Designing a helical binder for FlgN

A lysine stands out on the target, a positive charge among the leucines and methionines of a largely helical site. It belongs to the flagellar protein FlgN from Paenibacillus harenae, approached here by an 85-residue minibinder with two main helices.

Target sequence: MTVSKVVETLNRLAETHESLLQTGLEKKRAIIEKDLDTLMRIMRLETKLVKEITTLDLERVVAIRRLMVEKGVKNRINSTYRQLMGVVFVPEERLQLQTVHERLERTLKELKQLNDLNQSLLNQSLDFIQFSIELFVSPEDESYTYKHPSAISSDSNRFGSYNTKA

Starting binder: GKKGIKEMMQFIRELIDQVEILIFVVEFEIAWVKALMKSYDDDDDKDQAKELKKQLKVLEKILKFLKKLLKGLEKKLKKLEKKDR

Computed backbone of the complex, before any changes:
Amino acid sequence: MTVSKVVETLNRLAETHESLLQTGLEKKRAIIEKDLDTLMRIMRLETKLVKEITTLDLERVVAIRRLMVEKGVKNRINSTYRQLMGVVFVPEERLQLQTVHERLERTLKELKQLNDLNQSLLNQSLDFIQFSIELFVSPEDESYTYKHPSAISSDSNRFGSYNTKA
Amino acid sequence: GKKGIKEMMQFIRELIDQVEILIFVVEFEIAWVKALMKSYDDDDDKDQAKELKKQLKVLEKILKFLKKLLKGLEKKLKKLEKKDR
């Protein structure tokens, strides 16, 4: 009974993380295509999924704690998978826990890989914006009233030092 | 003149739109990384949790930069709108 509650909670976590993986793939496409409507829809869905993961993770902690107490282990706030397997001896229950653990672990690996790709895409977008600002906005920074010392040095090398309009 | 100012204003409006998109993306990446960190918070995956924590710090710095950049671009646009009048 208590082991089946842990298994049920872990399966719900795996399902929610798998949904998060699908939204992450769709987010990648929406970023590349600059599809604001899809991106905003994905933002709302991801917010809901992250909230659900937070709730399910608390339920997981409670369910595992109850199982550990029932098995005579006290004074643990969080128990690892290895510690949990150390108190579950029925072969069928051990297989259920192993199966759901492997499912969740596989999904987390895929989420980590997608996260790394999204970080790379974000960095490329930042580099493009920074380049665009330096190329296009810098000529408009000169002023008769005030120049930052670092900006003046950069502008002098680039534009010859002064504004002739006045 | 005014034609050049209008072209610059349009370019800055396009940059503002792109920065706003990136802010949304970064905010969701922060939420995504936090969710992953909860999944790796046990002793079994401490090395991955440490990596995600470093990524989170970088994302928060990027978000702060983008919000500051957005305000700067909005200021620049308003300054150009006064010149166009």

The structures and binding effects below are a prediction model's plausible guesses, and none has been measured. Each variant is built on the best design so far, called the current lead, and compared with it. All edits are to the binder.

1. Problem: What does L22R, in the first helix, do to the starting design? Solution: The modelled interaction gets much weaker, and the edit is dropped. Binder L22 rests against target S125 and I129, whereas with arginine the binder cannot be placed reliably. A long, charged side chain probably suits this nonpolar contact poorly.

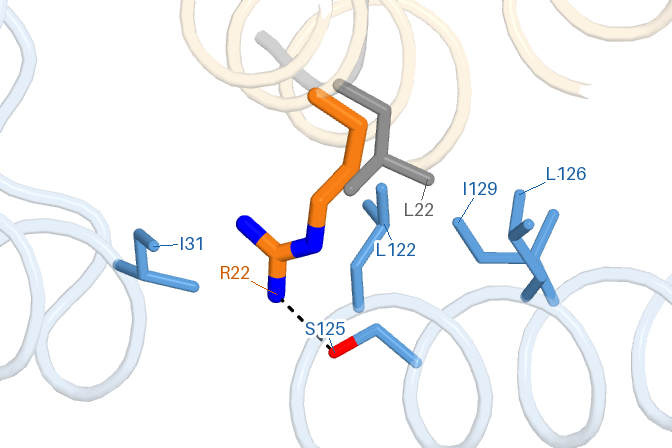
L22R beside target L122, S125, L126 and I129, with the old side chain gray, the new one orange and target residues blue. In every panel, a dashed line is a polar contact in that particular model; the text counts only contacts that most of the models share.

2. Problem: How does Q18L+F28I, both in the first helix, fare? Solution: This variant is expected to be a stronger binder and becomes the current lead. Binder Q18 only grazes target F128 and I129, while leucine packs against both, as suits a greasy patch. Binder I28 keeps phenylalanine's contact with target E46 and adds M43. Either edit could account for the gain.

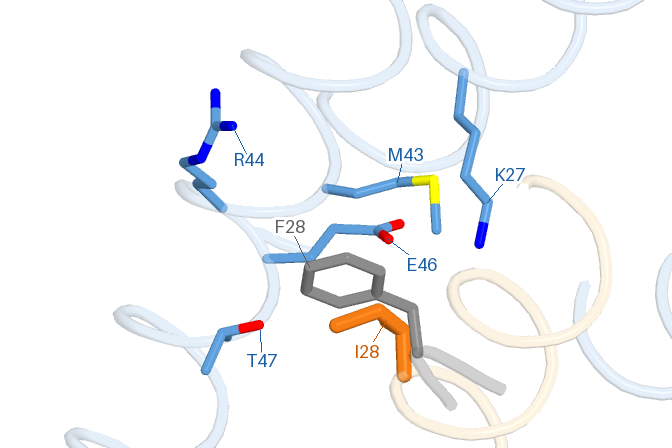
F28I with target K27, M43, E46 and T47.

3. Problem: What follows from A35F+F65W, one edit in each helix? Solution: The modelled interaction gets stronger, and both edits carry forward. Binder A35 hardly reaches target I53, but phenylalanine meets H17, L20, I53 and L111. Binder F65 lies against target Y144 and Y146; tryptophan instead spans L126 and Y146 through P149, and hydrogen-bonds to the T145 backbone. Both larger side chains plausibly fill unused space, though their shares cannot be separated.

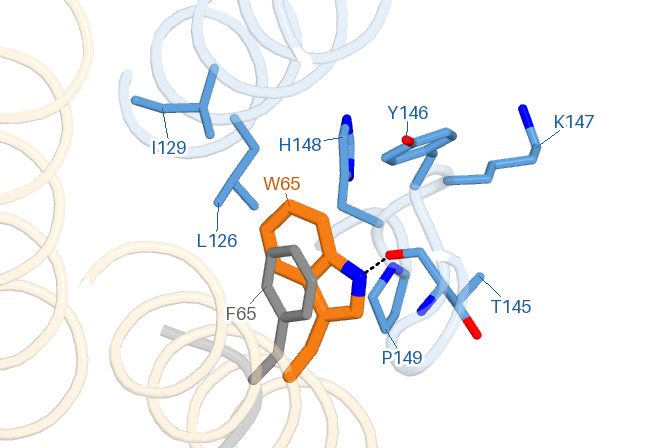
F65W with target L126 and the loop from T145 to P149.

4. Problem: What happens with F35K+K68Q, again one edit per helix? Solution: A far weaker binder is expected, so the current lead stays. The model finds no dependable placement for the variant. Binder K68 has no lasting target contact to lose, which makes F35K the likelier cause: it puts a charge where a ring meets target L20, I53 and L111.

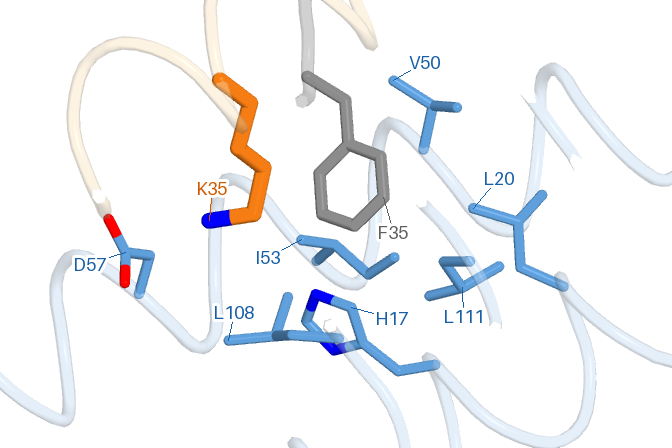
F35K with target H17, L20, I53 and L111.

5. Problem: How does L18I+D45W, in the first helix and the connecting loop, compare? Solution: The modelled interaction gets weaker, and neither edit is kept. Isoleucine retains leucine's contact with target I129 but loses F128, perhaps because it branches closer to the backbone. Binder W45 reaches target E105, where aspartate has no steady partner, while binder L22 loses I129. Either edit may be responsible.

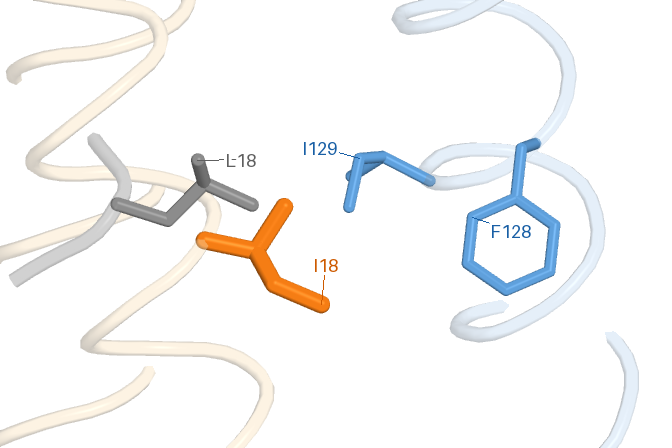
L18I with target F128 and I129.

6. Problem: What does the charge reversal E51K do in the second helix? Solution: The variant is expected to be a weaker binder and is set aside. Binder E51 merely brushes target K112 and S156, and lysine makes no steady contact. Elsewhere, binder K38 loses its salt bridge to target D57. Repulsion from target K112 is possible, but these faint local contacts do not settle the cause.

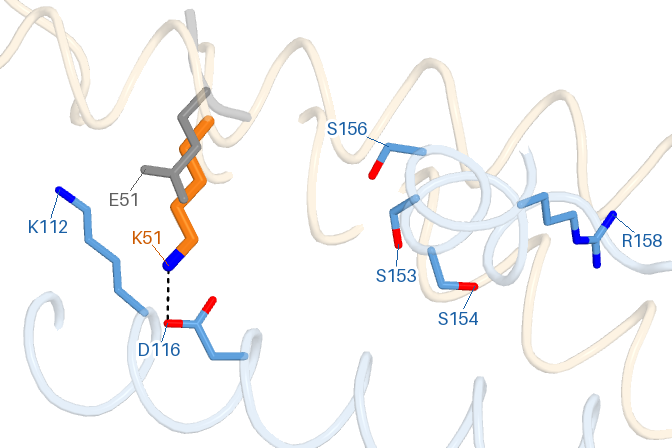
E51K with target K112, D116, S156 and R158.

7. Problem: What is the effect of W65G, in the second helix? Solution: The modelled interaction gets much weaker, so tryptophan stays. Its broad contact with target L126 and the Y146 to P149 stretch shrinks to a light touch on Y146, and the hydrogen bond to T145 disappears. This single edit suggests that the ring is an anchor, although glycine may also loosen the helix.

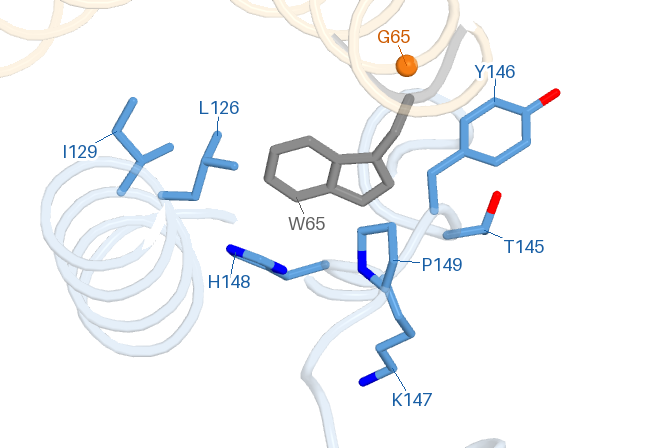
W65G with target L126, T145, Y146, H148 and P149.

8. Problem: How does K54R+L59F, both in the second helix, turn out? Solution: It is expected to be a much weaker binder, and the current lead stands. Binder L59 packs against target Q119, whereas phenylalanine only skims Q119 and L122. Position 54 stays marginal, moving from target I152 to S153. The binder shifts, and its E29 loses a hydrogen bond to target N118. The bulkier ring may fit badly, though it is not tested alone.

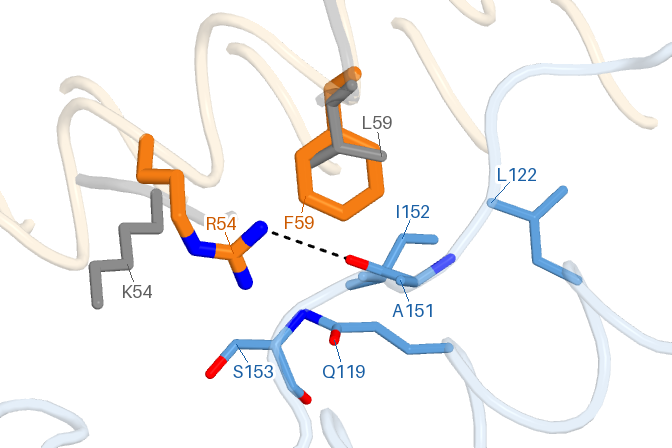
K54R+L59F with target Q119, L122, I152 and S153.

9. Problem: What comes of F24M+D42E, in the first helix? Solution: The modelled interaction is essentially unchanged, and the edits are not adopted. Binder M24 meets target M40 and M43 just as phenylalanine does. Binder E42, like aspartate, forms a salt bridge with target R60 while sitting near the negative D57. A few contacts lapse elsewhere, but preserving each position's chemistry appears sufficient.

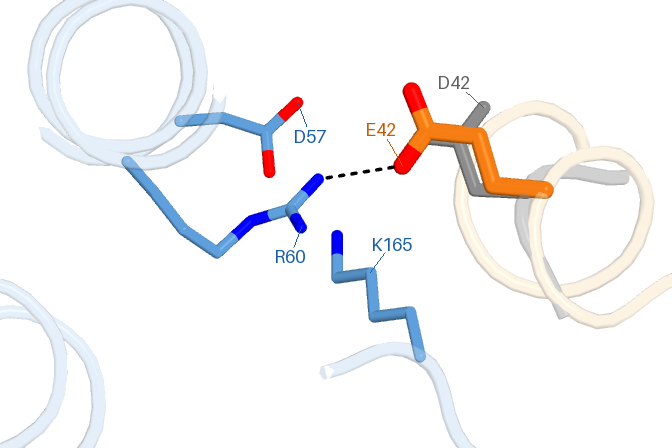
D42E with target D57, R60 and K165.

10. Problem: Where does V33Y+L66F, one edit in each helix, lead? Solution: The variant is expected to be a far weaker binder and is discarded. In the current lead, binder V33 lightly touches target N115 and Q119, and binder L66 rests on target L126. With both rings added, no trustworthy arrangement emerges. Crowding at either position is a reasonable guess.

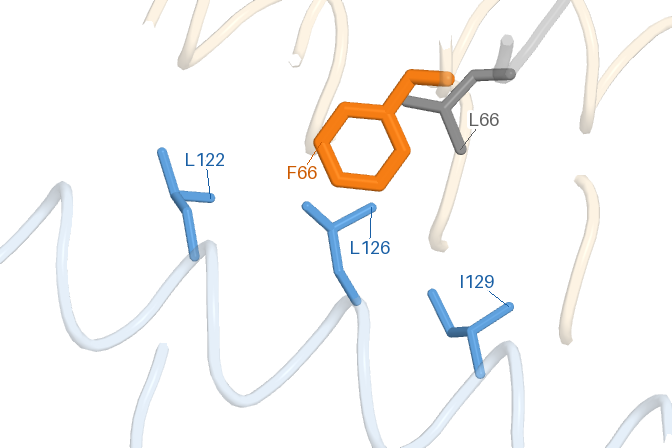
L66F with target L122, L126 and I129.

11. Problem: How does E29H+D43Y, in the first helix, compare? Solution: The modelled interaction gets stronger, making this the current lead. Histidine gives up glutamate's salt bridge to target K27 and hydrogen bond to N118, but bonds to N115 and Q119 and packs against all three amides. Binder D43 scarcely reaches target L108, while tyrosine lies against H101, E105 and L108. Both polar rings seem suited to their surroundings, but neither is tested separately.

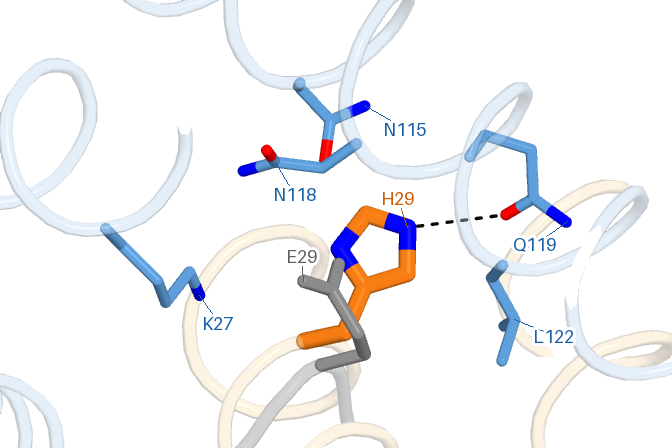
E29H with target K27, N115, N118 and Q119.

12. Problem: What does L36M+S39R do in the first helix? Solution: A weaker binder is expected, so the pair is left behind. Binder M36 keeps leucine's contact with target N115 but trades L111 for L108 and K112. Binder R39 still meets target L108, as serine does, yet brings a positive charge close to target R60. That repulsion could contribute, as could binder F35 losing target L20.

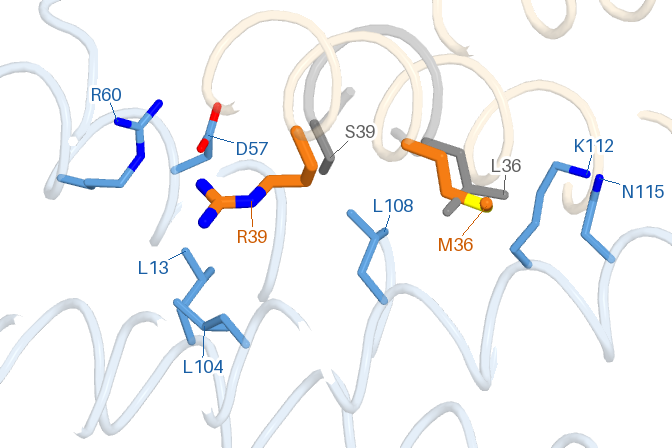
L36M+S39R with target R60, L108, K112 and N115.

13. Problem: What results from F35G+Q55L, one edit per helix? Solution: The modelled interaction gets far weaker, and the current lead remains. Glycine loses all of phenylalanine's contacts with target H17, L20, I53 and L111. Binder L55 still touches target Q119 but cannot make glutamine's hydrogen bonds to N115 and Q119. Both losses probably matter, and the first fits the earlier variant containing F35K.

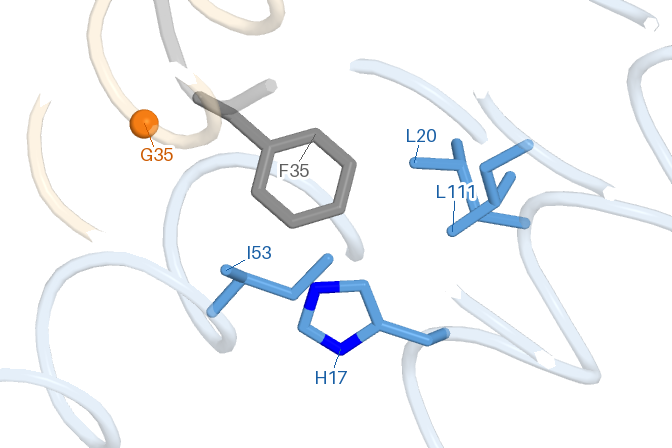
F35G with target H17, L20, I53 and L111.

14. Problem: What about L73G, in the second helix? Solution: The variant is expected to bind about as well as the current lead and is not retained. Binder L73 touches target Y144, and glycine has no lasting partner. Meanwhile, binder L15 gains target I133 and binder V58 gains target S150. The lost contact may be peripheral, or offset by these additions.

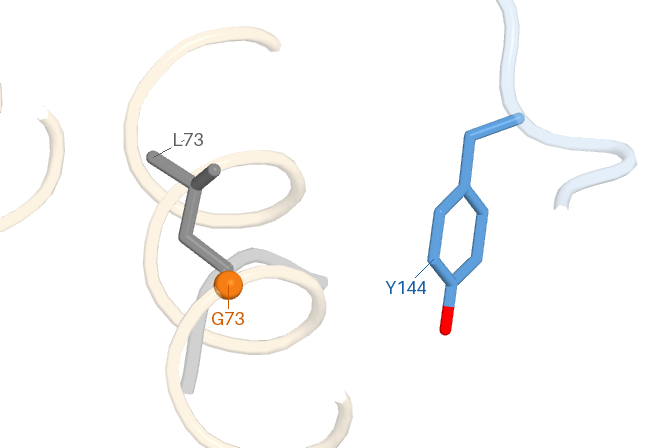
L73G with target Y144.

15. Problem: How does I28N, in the first helix, fare? Solution: It is expected to be a stronger binder and becomes the current lead. Isoleucine simply packs against target M43 and E46. Asparagine keeps the M43 contact and hydrogen-bonds to target K27, E46 and the M43 backbone. An amide can both donate and accept hydrogen bonds, which probably suits these oppositely charged neighbors better than either nonpolar side chain does.

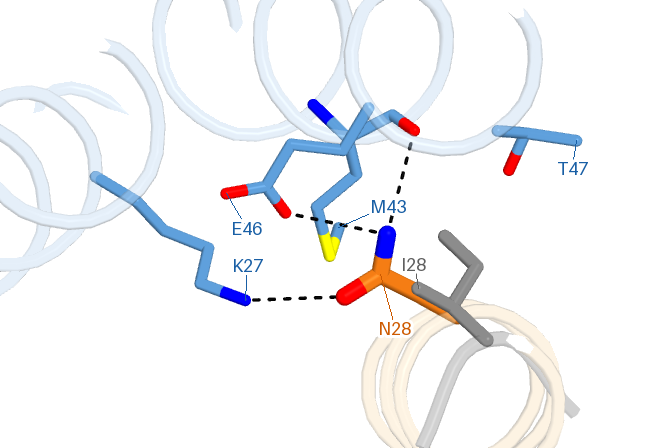
I28N with target K27, M43, E46 and T47.

This variant is the best overall, carrying Q18L+F28N+E29H+A35F+D43Y+F65W relative to the start. It is expected to be a much stronger binder than the starting design, and its interface is modelled with confidence.

Final binder: GKKGIKEMMQFIRELIDLVEILIFVVENHIAWVKFLMKSYDDYDDKDQAKELKKQLKVLEKILKWLKKLLKGLEKKLKKLEKKDR

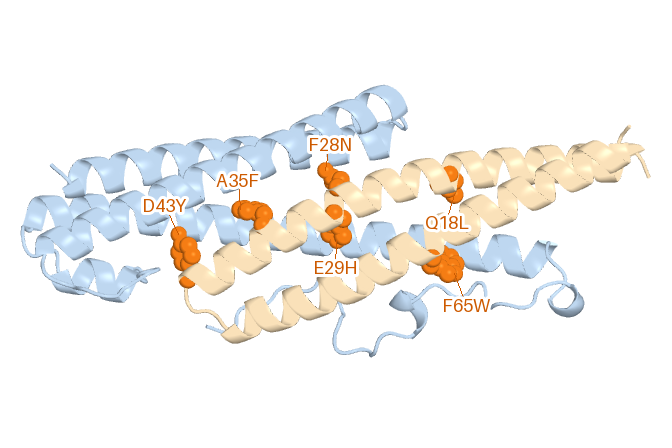
The whole final complex, with the target pale blue, the binder pale orange and side chains that differ from the start as orange spheres.

The predictions favor large rings at binder positions 35 and 65: phenylalanine against target L20, I53 and L111, and tryptophan against target L126 and the Y146 to P149 stretch. Binder W32, never edited, also makes extensive contact. Leucines suit binder positions 18 and 22, beside target I129, while position 24 appears to accept phenylalanine or methionine.

Where the target is polar, the predictions favor hydrogen-bonding partners: binder N28 for target K27 and E46, and binder H29 and Q55 for target N115 and Q119. Binder Y43 covers target H101, E105 and L108. Support for H29, Y43, Q55, L18 and F35 comes from paired edits, so their individual roles are less certain.

The predictions argue against positive charge at binder positions 22 and 51, and against glycine at 65. More tentatively, they discourage lysine or glycine at 35, arginine at 39 near target R60, and bulky rings at 33, 59 and 66.